# Substitutions in a minibinder against a Sphingomonadaceae amidohydrolase 2

Target, amidohydrolase 2 (possibly a single domain): MSDHGHLLRDIMARLGEIPEPCSISMQSPMTIVEMGLIDDVTISADGKVSVALCLTDTGCVHYMSMTRFIADALTPLDGVTGVEVRQVLDKLWTDDRVQRRAS

Starting binder, 78 residues: SLKRYFPFSPEELMRLAGVSSPAALYRMRPLFVRFDEEYGRYIAFRVDKNGNYHLKFFDTREEALRFARERGLKPIFV

This is the structural model for those sequences.
Amino acid sequence: MSDHGHLLRDIMARLGEIPEPCSISMQSPMTIVEMGLIDDVTISADGKVSVALCLTDTGCVHYMSMTRFIADALTPLDGVTGVEVRQVLDKLWTDDRVQRRAS
Amino acid sequence: SLKRYFPFSPEELMRLAGVSSPAALYRMRPLFVRFDEEYGRYIAFRVDKNGNYHLKFFDTREEALRFARERGLKPIFV
Repeated sequence: MSDHGHLLRDIMARLGEIPEPCSISMQSPMTIVEMGLIDDVTISADGKVSVALCLTDTGCVHYMSMTRFIADALTPLDGVTGVEVRQVLDKLWTDDRVQRRAS
Repeated sequence: SLKRYFPFSPEELMRLAGVSSPAALYRMRPLFVRFDEEYGRYIAFRVDKNGNYHLKFFDTREEALRFARERGLKPIFV
């Protein structure tokens, strides 16, 4: 229980390294965190991680690849017992969700 | 920076909520909210009754307040 704070930090660091595929094709590479795709991260008491994505395109062409990248990035983390990725369908992504500046 | 997503320790959560026990914290049902200037979004954190950690992201303060109201959570801005 007390170590889930460290785990949550590690999860967000790993998510911040995952490239967002559409941004690459537009020659403006950004991560899924920088593109504002992450709506929710949940860690259950037993270490199951759920990540909710609000995608730029509801067409899902990159969704399965991002799901795989997320699972591959998070599964090795100590304390993670499973990874689930889900899509938020009741909100629309807008470009004001893109990170405004980096330190 | 990794610090922009850090959840708070149980002791700090109790301090920020103004309570002296985990039971009082649980009864309050706090949603801890801060604005992250680097990310440009509001980051909200809570631990639910089952011990699950929730980190949510909102574009506006009003969105975070609406989320809290709809779920009976007490927003605490940090």

The site comprises a target strand (D39 to S44), the N-terminal region with helix residues G5, L8, R9 and M12, and a flank that includes V33, K91, R97, Q99 and R100. The binder's third strand pairs with the target strand, binder Y53, L55 and F57 forming backbone hydrogen bonds to target I43, V41 and D39, respectively. All structures and binding effects described here come from computation, not experiment. Each step alters the binder and is compared with the best design so far, initially the starting sequence.

## Step 1: P7R and Y53F

This pair is predicted to be strongly deleterious. Binder loop residue P7 originally rests on target G5, while Y53 packs against target H4 and I43 and hydrogen-bonds to the M1 backbone. The variant cannot be placed reliably on the target. Lost proline rigidity or the missing tyrosine hydroxyl could be responsible.

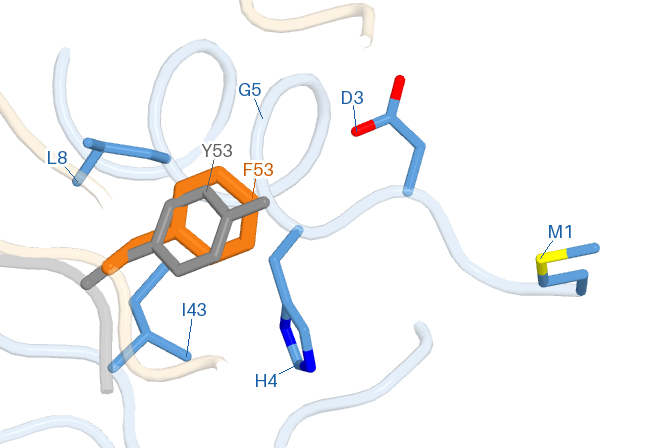
Binder Y53F near target M1, H4 and I43, with the old side chain gray, the new one orange and target residues blue. In every panel, a dashed line is a polar contact in that particular model; the description keeps to bonds found in a majority of the models.

## Step 2: E38D and K56R

The variant scores below the starting design. Binder loop residue 38 only grazes the region around target Q99 in either form. On the pairing strand, K56 forms a salt bridge with target D40, whereas R56 lacks it and lies near the positive target K91, a plausible source of the penalty.

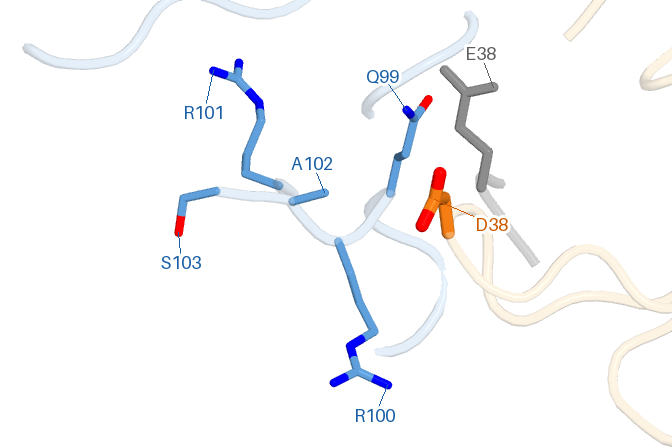
Binder E38D beside target Q99, R100 and R101.

## Step 3: L55I

The modelled interface deteriorates. Like leucine, isoleucine packs on target L8 and M12 and keeps the backbone bond to V41, while the salt bridge to target D39 passes from binder R41 to K56. These contacts do not clearly explain the decline, though a β-branched side chain may fit the helix less well.

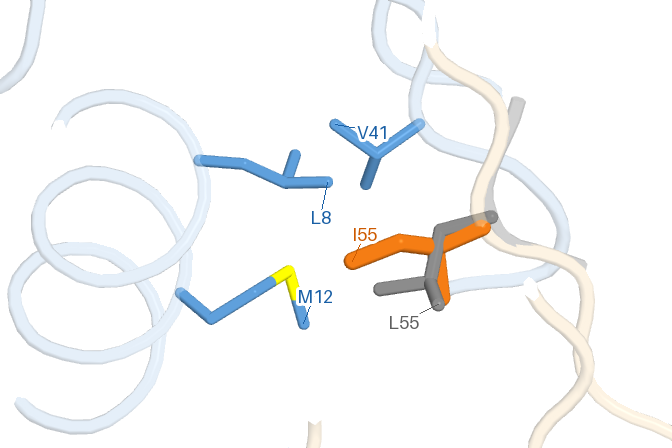
Binder L55I with target L8, M12 and V41.

## Step 4: L2R and F45W

By the model, this variant is far less likely to bind. Binder L2 packs against target R9, and F45, on the second strand, against target L8. No dependable pose remains after substitution. Arginine may repel R9, or tryptophan may be too large for the space beside L8.

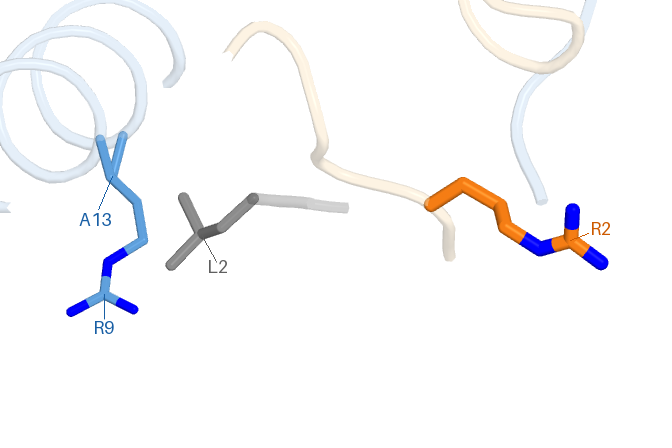
Binder L2R near target R9 and A13, with the variant overlaid on the earlier design's pose.

## Step 5: N52D

N52D is predicted to be beneficial and is carried forward. At this position on the pairing strand, both residues pack on target S44 and hydrogen-bond to the A45 backbone. A carboxylate may accept that bond more favorably than an amide of similar size. Elsewhere, binder Y39 gains packing on target G36, and binder D59 on target R97.

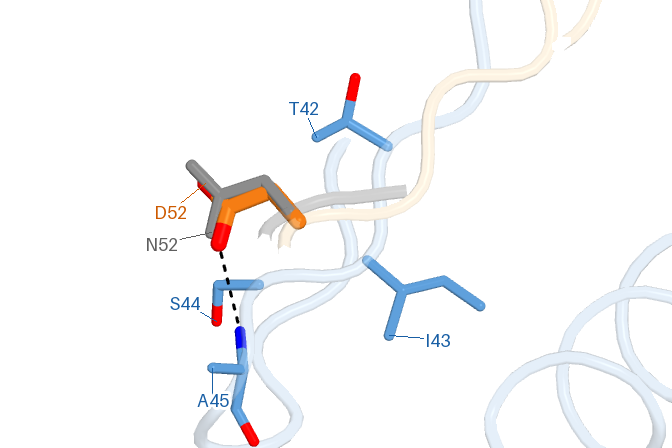
Binder N52D beside target I43, S44 and A45.

## Step 6: Y53W and K56N

The pair scores below the best design so far. Binder Y53 by now packs on target H4 and G5; tryptophan keeps both, reaches D3 and hydrogen-bonds to the S2 backbone. N56 reduces the salt bridge with target D40 to a hydrogen bond, and binder D59 stops packing on target R97. The wider reach of W53 may not offset the lost charge pair.

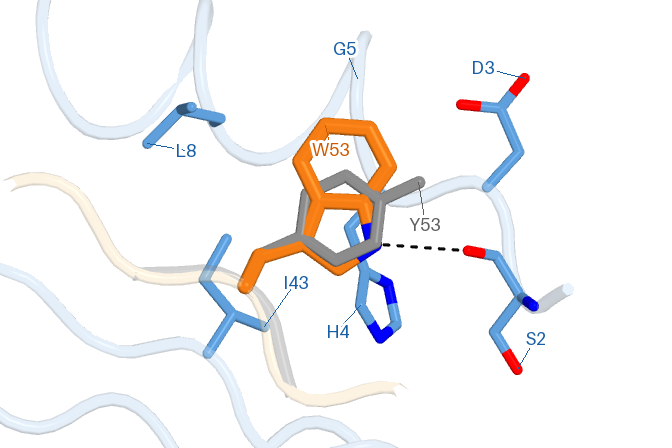
Binder Y53W among target S2, D3, H4 and G5.

## Step 7: K56R

On its own, K56R is predicted to be strongly deleterious. As in step 2, the salt bridge to target D40 disappears, and this time the arginine approaches target R86, another positive residue. Binder E63 also loses its bridge to target K91, and D59 its packing on target R97. Charge alone seems insufficient here, with lysine's shorter reach apparently better matched to D40.

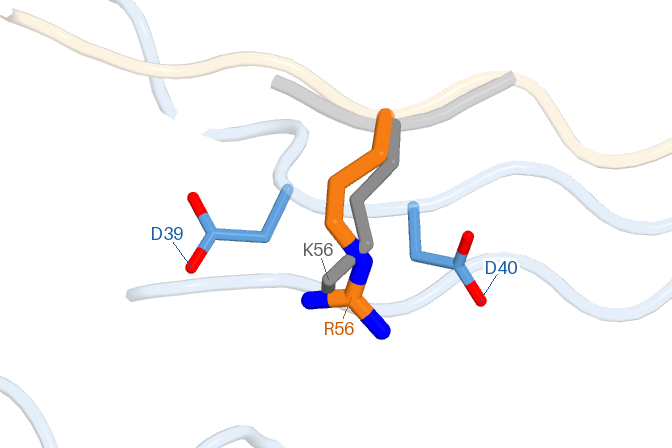
Binder K56R near target D39 and D40.

## Step 8: R4H and D52F

The variant falls far below the best design so far in the model's ranking. Binder loop residue R4 hydrogen-bonds to target Q99, and D52 to the target A45 backbone. Histidine has less reach than arginine, and phenylalanine has no polar side-chain group. Either could explain why the variant has no well-defined placement.

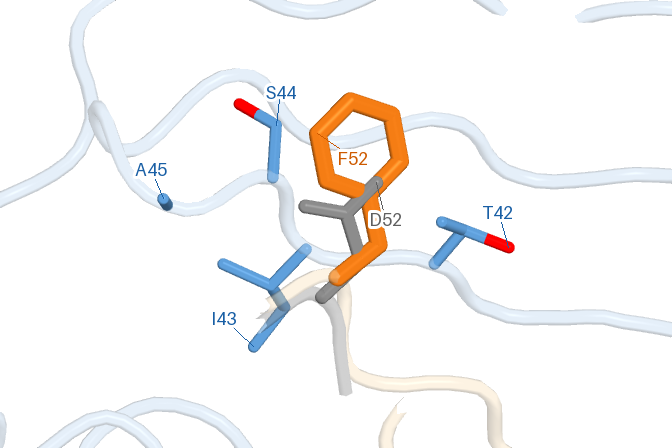
Binder D52F next to target S44 and A45.

## Step 9: R41M and Y53F

Predicted binding declines sharply. Binder R41, on the second strand, forms a salt bridge with target D39 and a hydrogen bond to the I38 backbone, despite the nearby positive R97. Methionine can reproduce neither interaction, while F53 removes a hydroxyl from the ring beside target H4 and G5. The complex becomes uncertain, and the two effects cannot be separated.

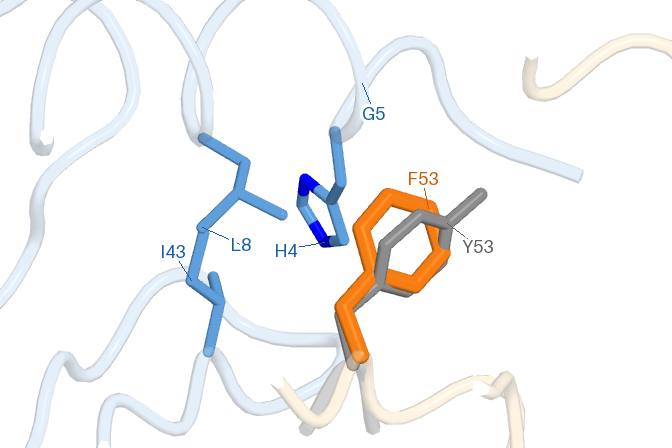
Binder Y53F with target H4, G5, L8 and I43.

## Step 10: R41M and D52N

This combination is also predicted to be strongly deleterious, and the model finds no convincing pose. N52 supported a pose in the starting design, with the same target S44 and A45 contacts as D52. Suspicion therefore falls mainly on losing binder R41's bonds to target I38 and D39, although R41M is not tested alone.

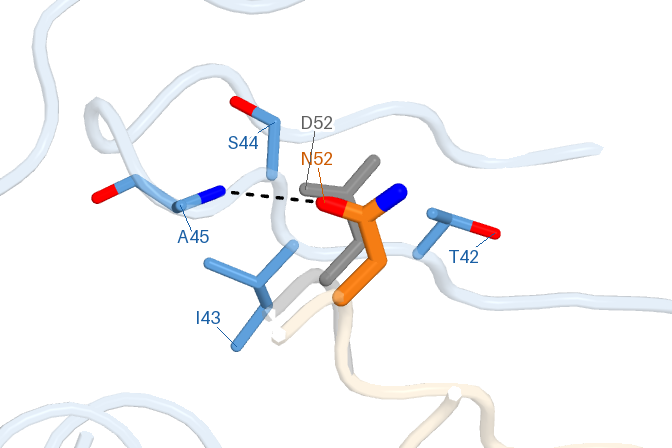
Binder D52N alongside target T42, I43, S44 and A45.

## Step 11: F6M and Y53T

The modelled interface improves, and both substitutions are retained. Binder loop residue 6 has no persistent target contact in either form. T53 gives up tyrosine's packing on target G5 but adds a hydrogen bond to H4, keeping the H4 packing and the backbone bond to I43. Binder P7 regains contact with target G5. Threonine's short hydroxyl side chain and strand preference may suit this position, though M6 could contribute indirectly.

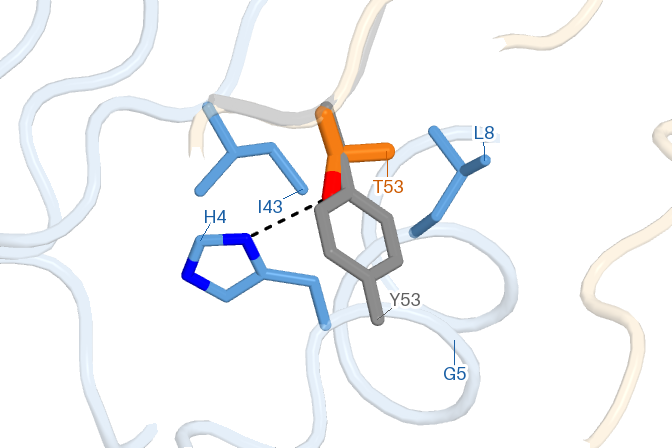
Binder Y53T near target H4, G5 and I43.

## Step 12: E37Y and E63R

The variant scores far below the best design so far. Binder loop residue E37 only brushes target R100, and Y37 has no stable partner. On the third helix, the charge reversal trades E63's salt bridge with target K91 for one with D96. The binder shifts, gaining some packing but losing the contacts of its R4, Y5 and P7 with target Q99, M12 and G5, respectively. The new bridge may come at the expense of the overall fit.

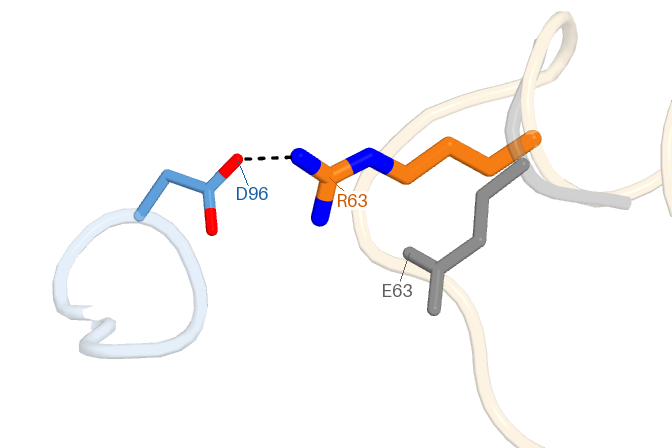
Binder E63R and target D96, with the old binder overlaid on the new pose.

## Step 13: R4D and K56A

The model rates binding as much less likely. Binder D4 lacks arginine's hydrogen bond to target Q99, and A56 is too short and uncharged to bridge to target D40. Binder R41 also loses its bonds to target D39 and the G36 backbone. Removing positive charge opposite these acidic strand residues probably contributes.

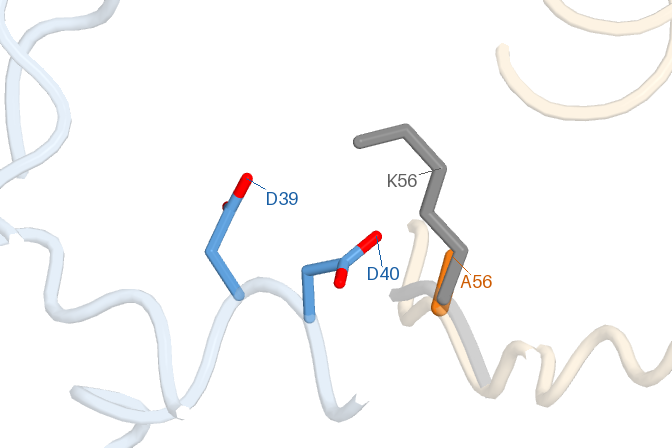
Binder K56A opposite target D39 and D40.

## Step 14: D52L and D59E

The modelled interface deteriorates markedly. Binder L52 abandons target S44 and A45 and merely skims H4. In the loop after the pairing strand, E59 still packs on target R97 but lacks aspartate's salt bridge. New contacts between binder H54 and target D40 do not compensate. Both positions may need a short polar side chain.

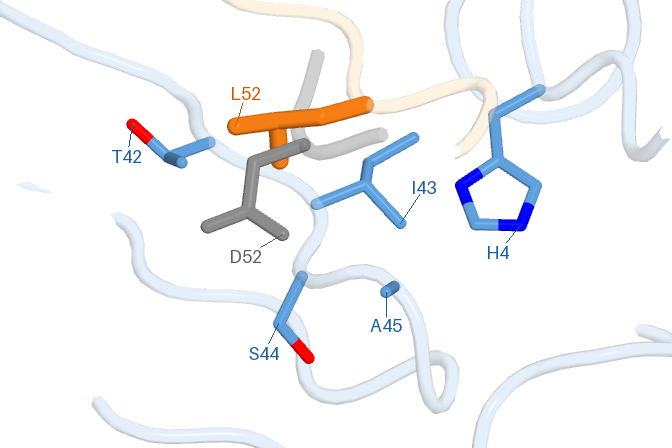
Binder D52L with target H4, S44 and A45.

## Step 15: E38A and L55K

A large loss of binding is predicted. Binder E38 here bonds to target R100 through its backbone, which alanine could in principle preserve. L55K introduces a charge where leucine meets the nonpolar target L8 and M12, making it the likelier reason that no credible pose emerges.

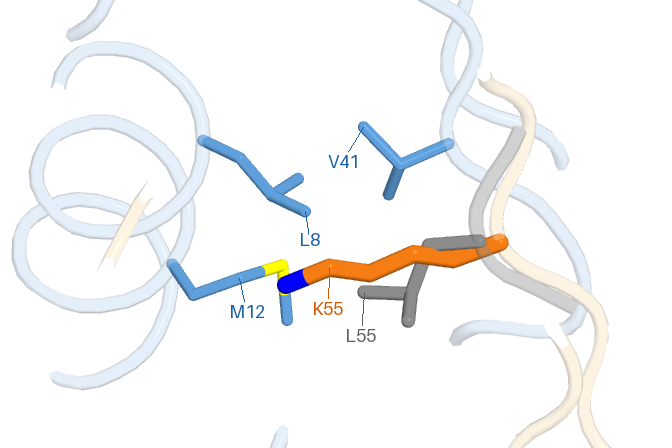
Binder L55K near target L8, M12 and V41, with the variant superimposed on the earlier design's pose.

## Step 16: K3R and T60S

The variant scores above the best design so far and replaces it. Both substitutions are conservative changes in binder loops, and neither position contacts the target consistently before or after. The contacts offer no explanation for the gain.

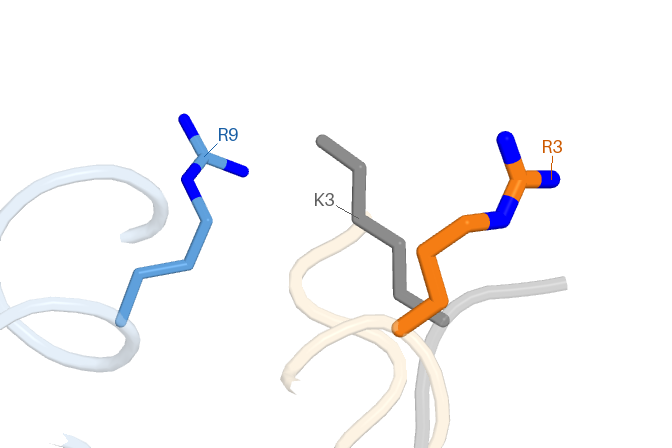
Binder K3R and target R9.

## Step 17: D52N and T53Y

Restoring these two starting residues is predicted to be deleterious. Binder N52 keeps the target S44 and A45 contacts, while Y53 recovers packing on target G5 but forfeits the hydrogen bond to H4. Binder P10 and P22 also release target M1, and P10 releases D3. The aromatic ring may interfere with seating the target's N-terminus, although N52 may share the responsibility.

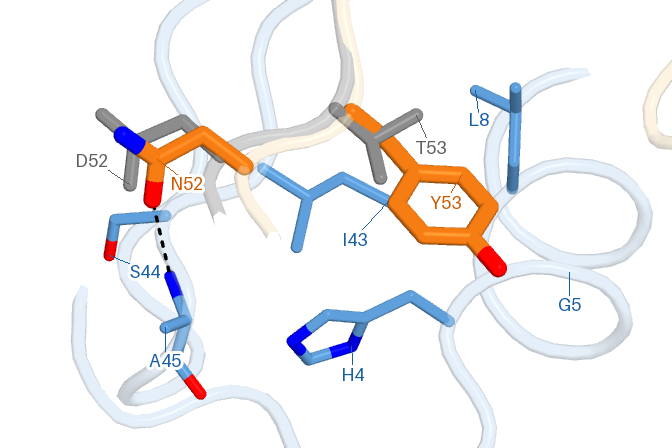
Binder T53Y and D52N with target H4, G5, I43, S44 and A45.

## Step 18: P7R and E38D

By the model, the pair makes binding far less likely. Binder R7 loses proline's packing on target G5 and only glances off target R9, while residue 38 remains marginal near target Q99. Binder L2 and R4 lose their contacts with target R9 and Q99, respectively. This suggests that proline helps organize the binder's N-terminal loop, but P7R is not isolated.

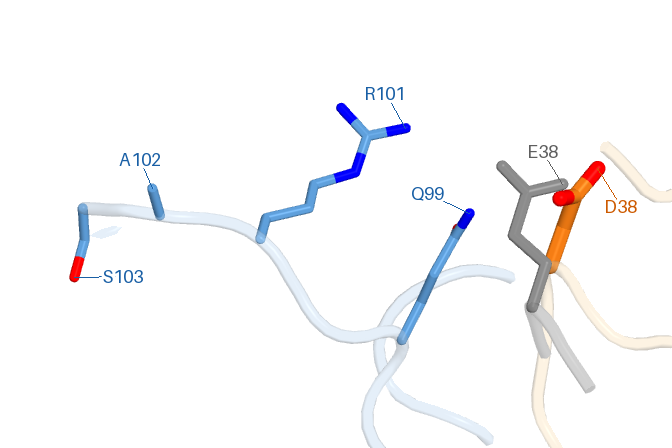
Binder E38D near target Q99 and R101.

## The resulting design

The best design overall comes from step 16 and carries K3R, F6M, N52D, Y53T and T60S. It scores far above the start, with a confidently predicted interface.

Final binder: SLRRYMPFSPEELMRLAGVSSPAALYRMRPLFVRFDEEYGRYIAFRVDKNGDTHLKFFDSREEALRFARERGLKPIFV

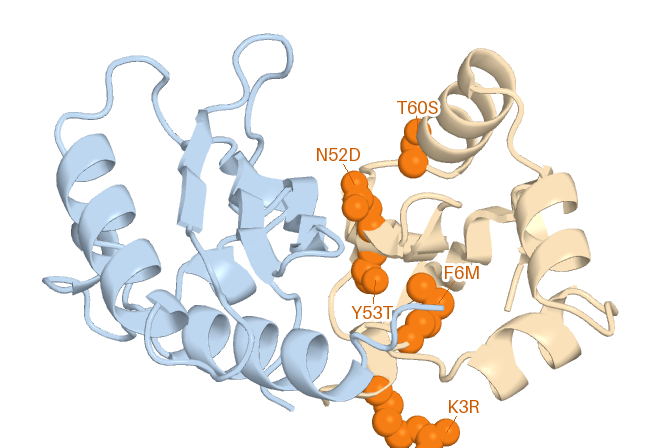
The final complex, with the target pale blue, the binder pale orange and side chains that differ from the start as orange spheres.

## What the predictions favor

The modelled interface centers on a binder strand paired with target D39, V41 and I43. Along it, the predictions favor aspartate at binder position 52 for target S44 and A45, leucine at 55 for L8 and M12, and lysine at 56 for D40. Each preference is supported by a single substitution. Threonine at 53, hydrogen-bonding to target H4, is favored on the evidence of paired changes.

Around this strand, the best-scoring design keeps binder R41 opposite target D39, acidic D59 and E63 opposite target R97 and K91, and R4 bonded to target Q99. Binder L2, Y5, P7 and F45 cover the target's N-terminal helix, and F57 packs on target I38 and D39. These assignments are less certain, resting on paired substitutions or contacts alone.

The predictions argue against large nonpolar residues at binder position 52, β-branching or charge at 55, and replacing K56, R41 or P7. Even conservative changes such as L55I and K56R are disfavored, so side-chain shape appears to matter along with charge and polarity.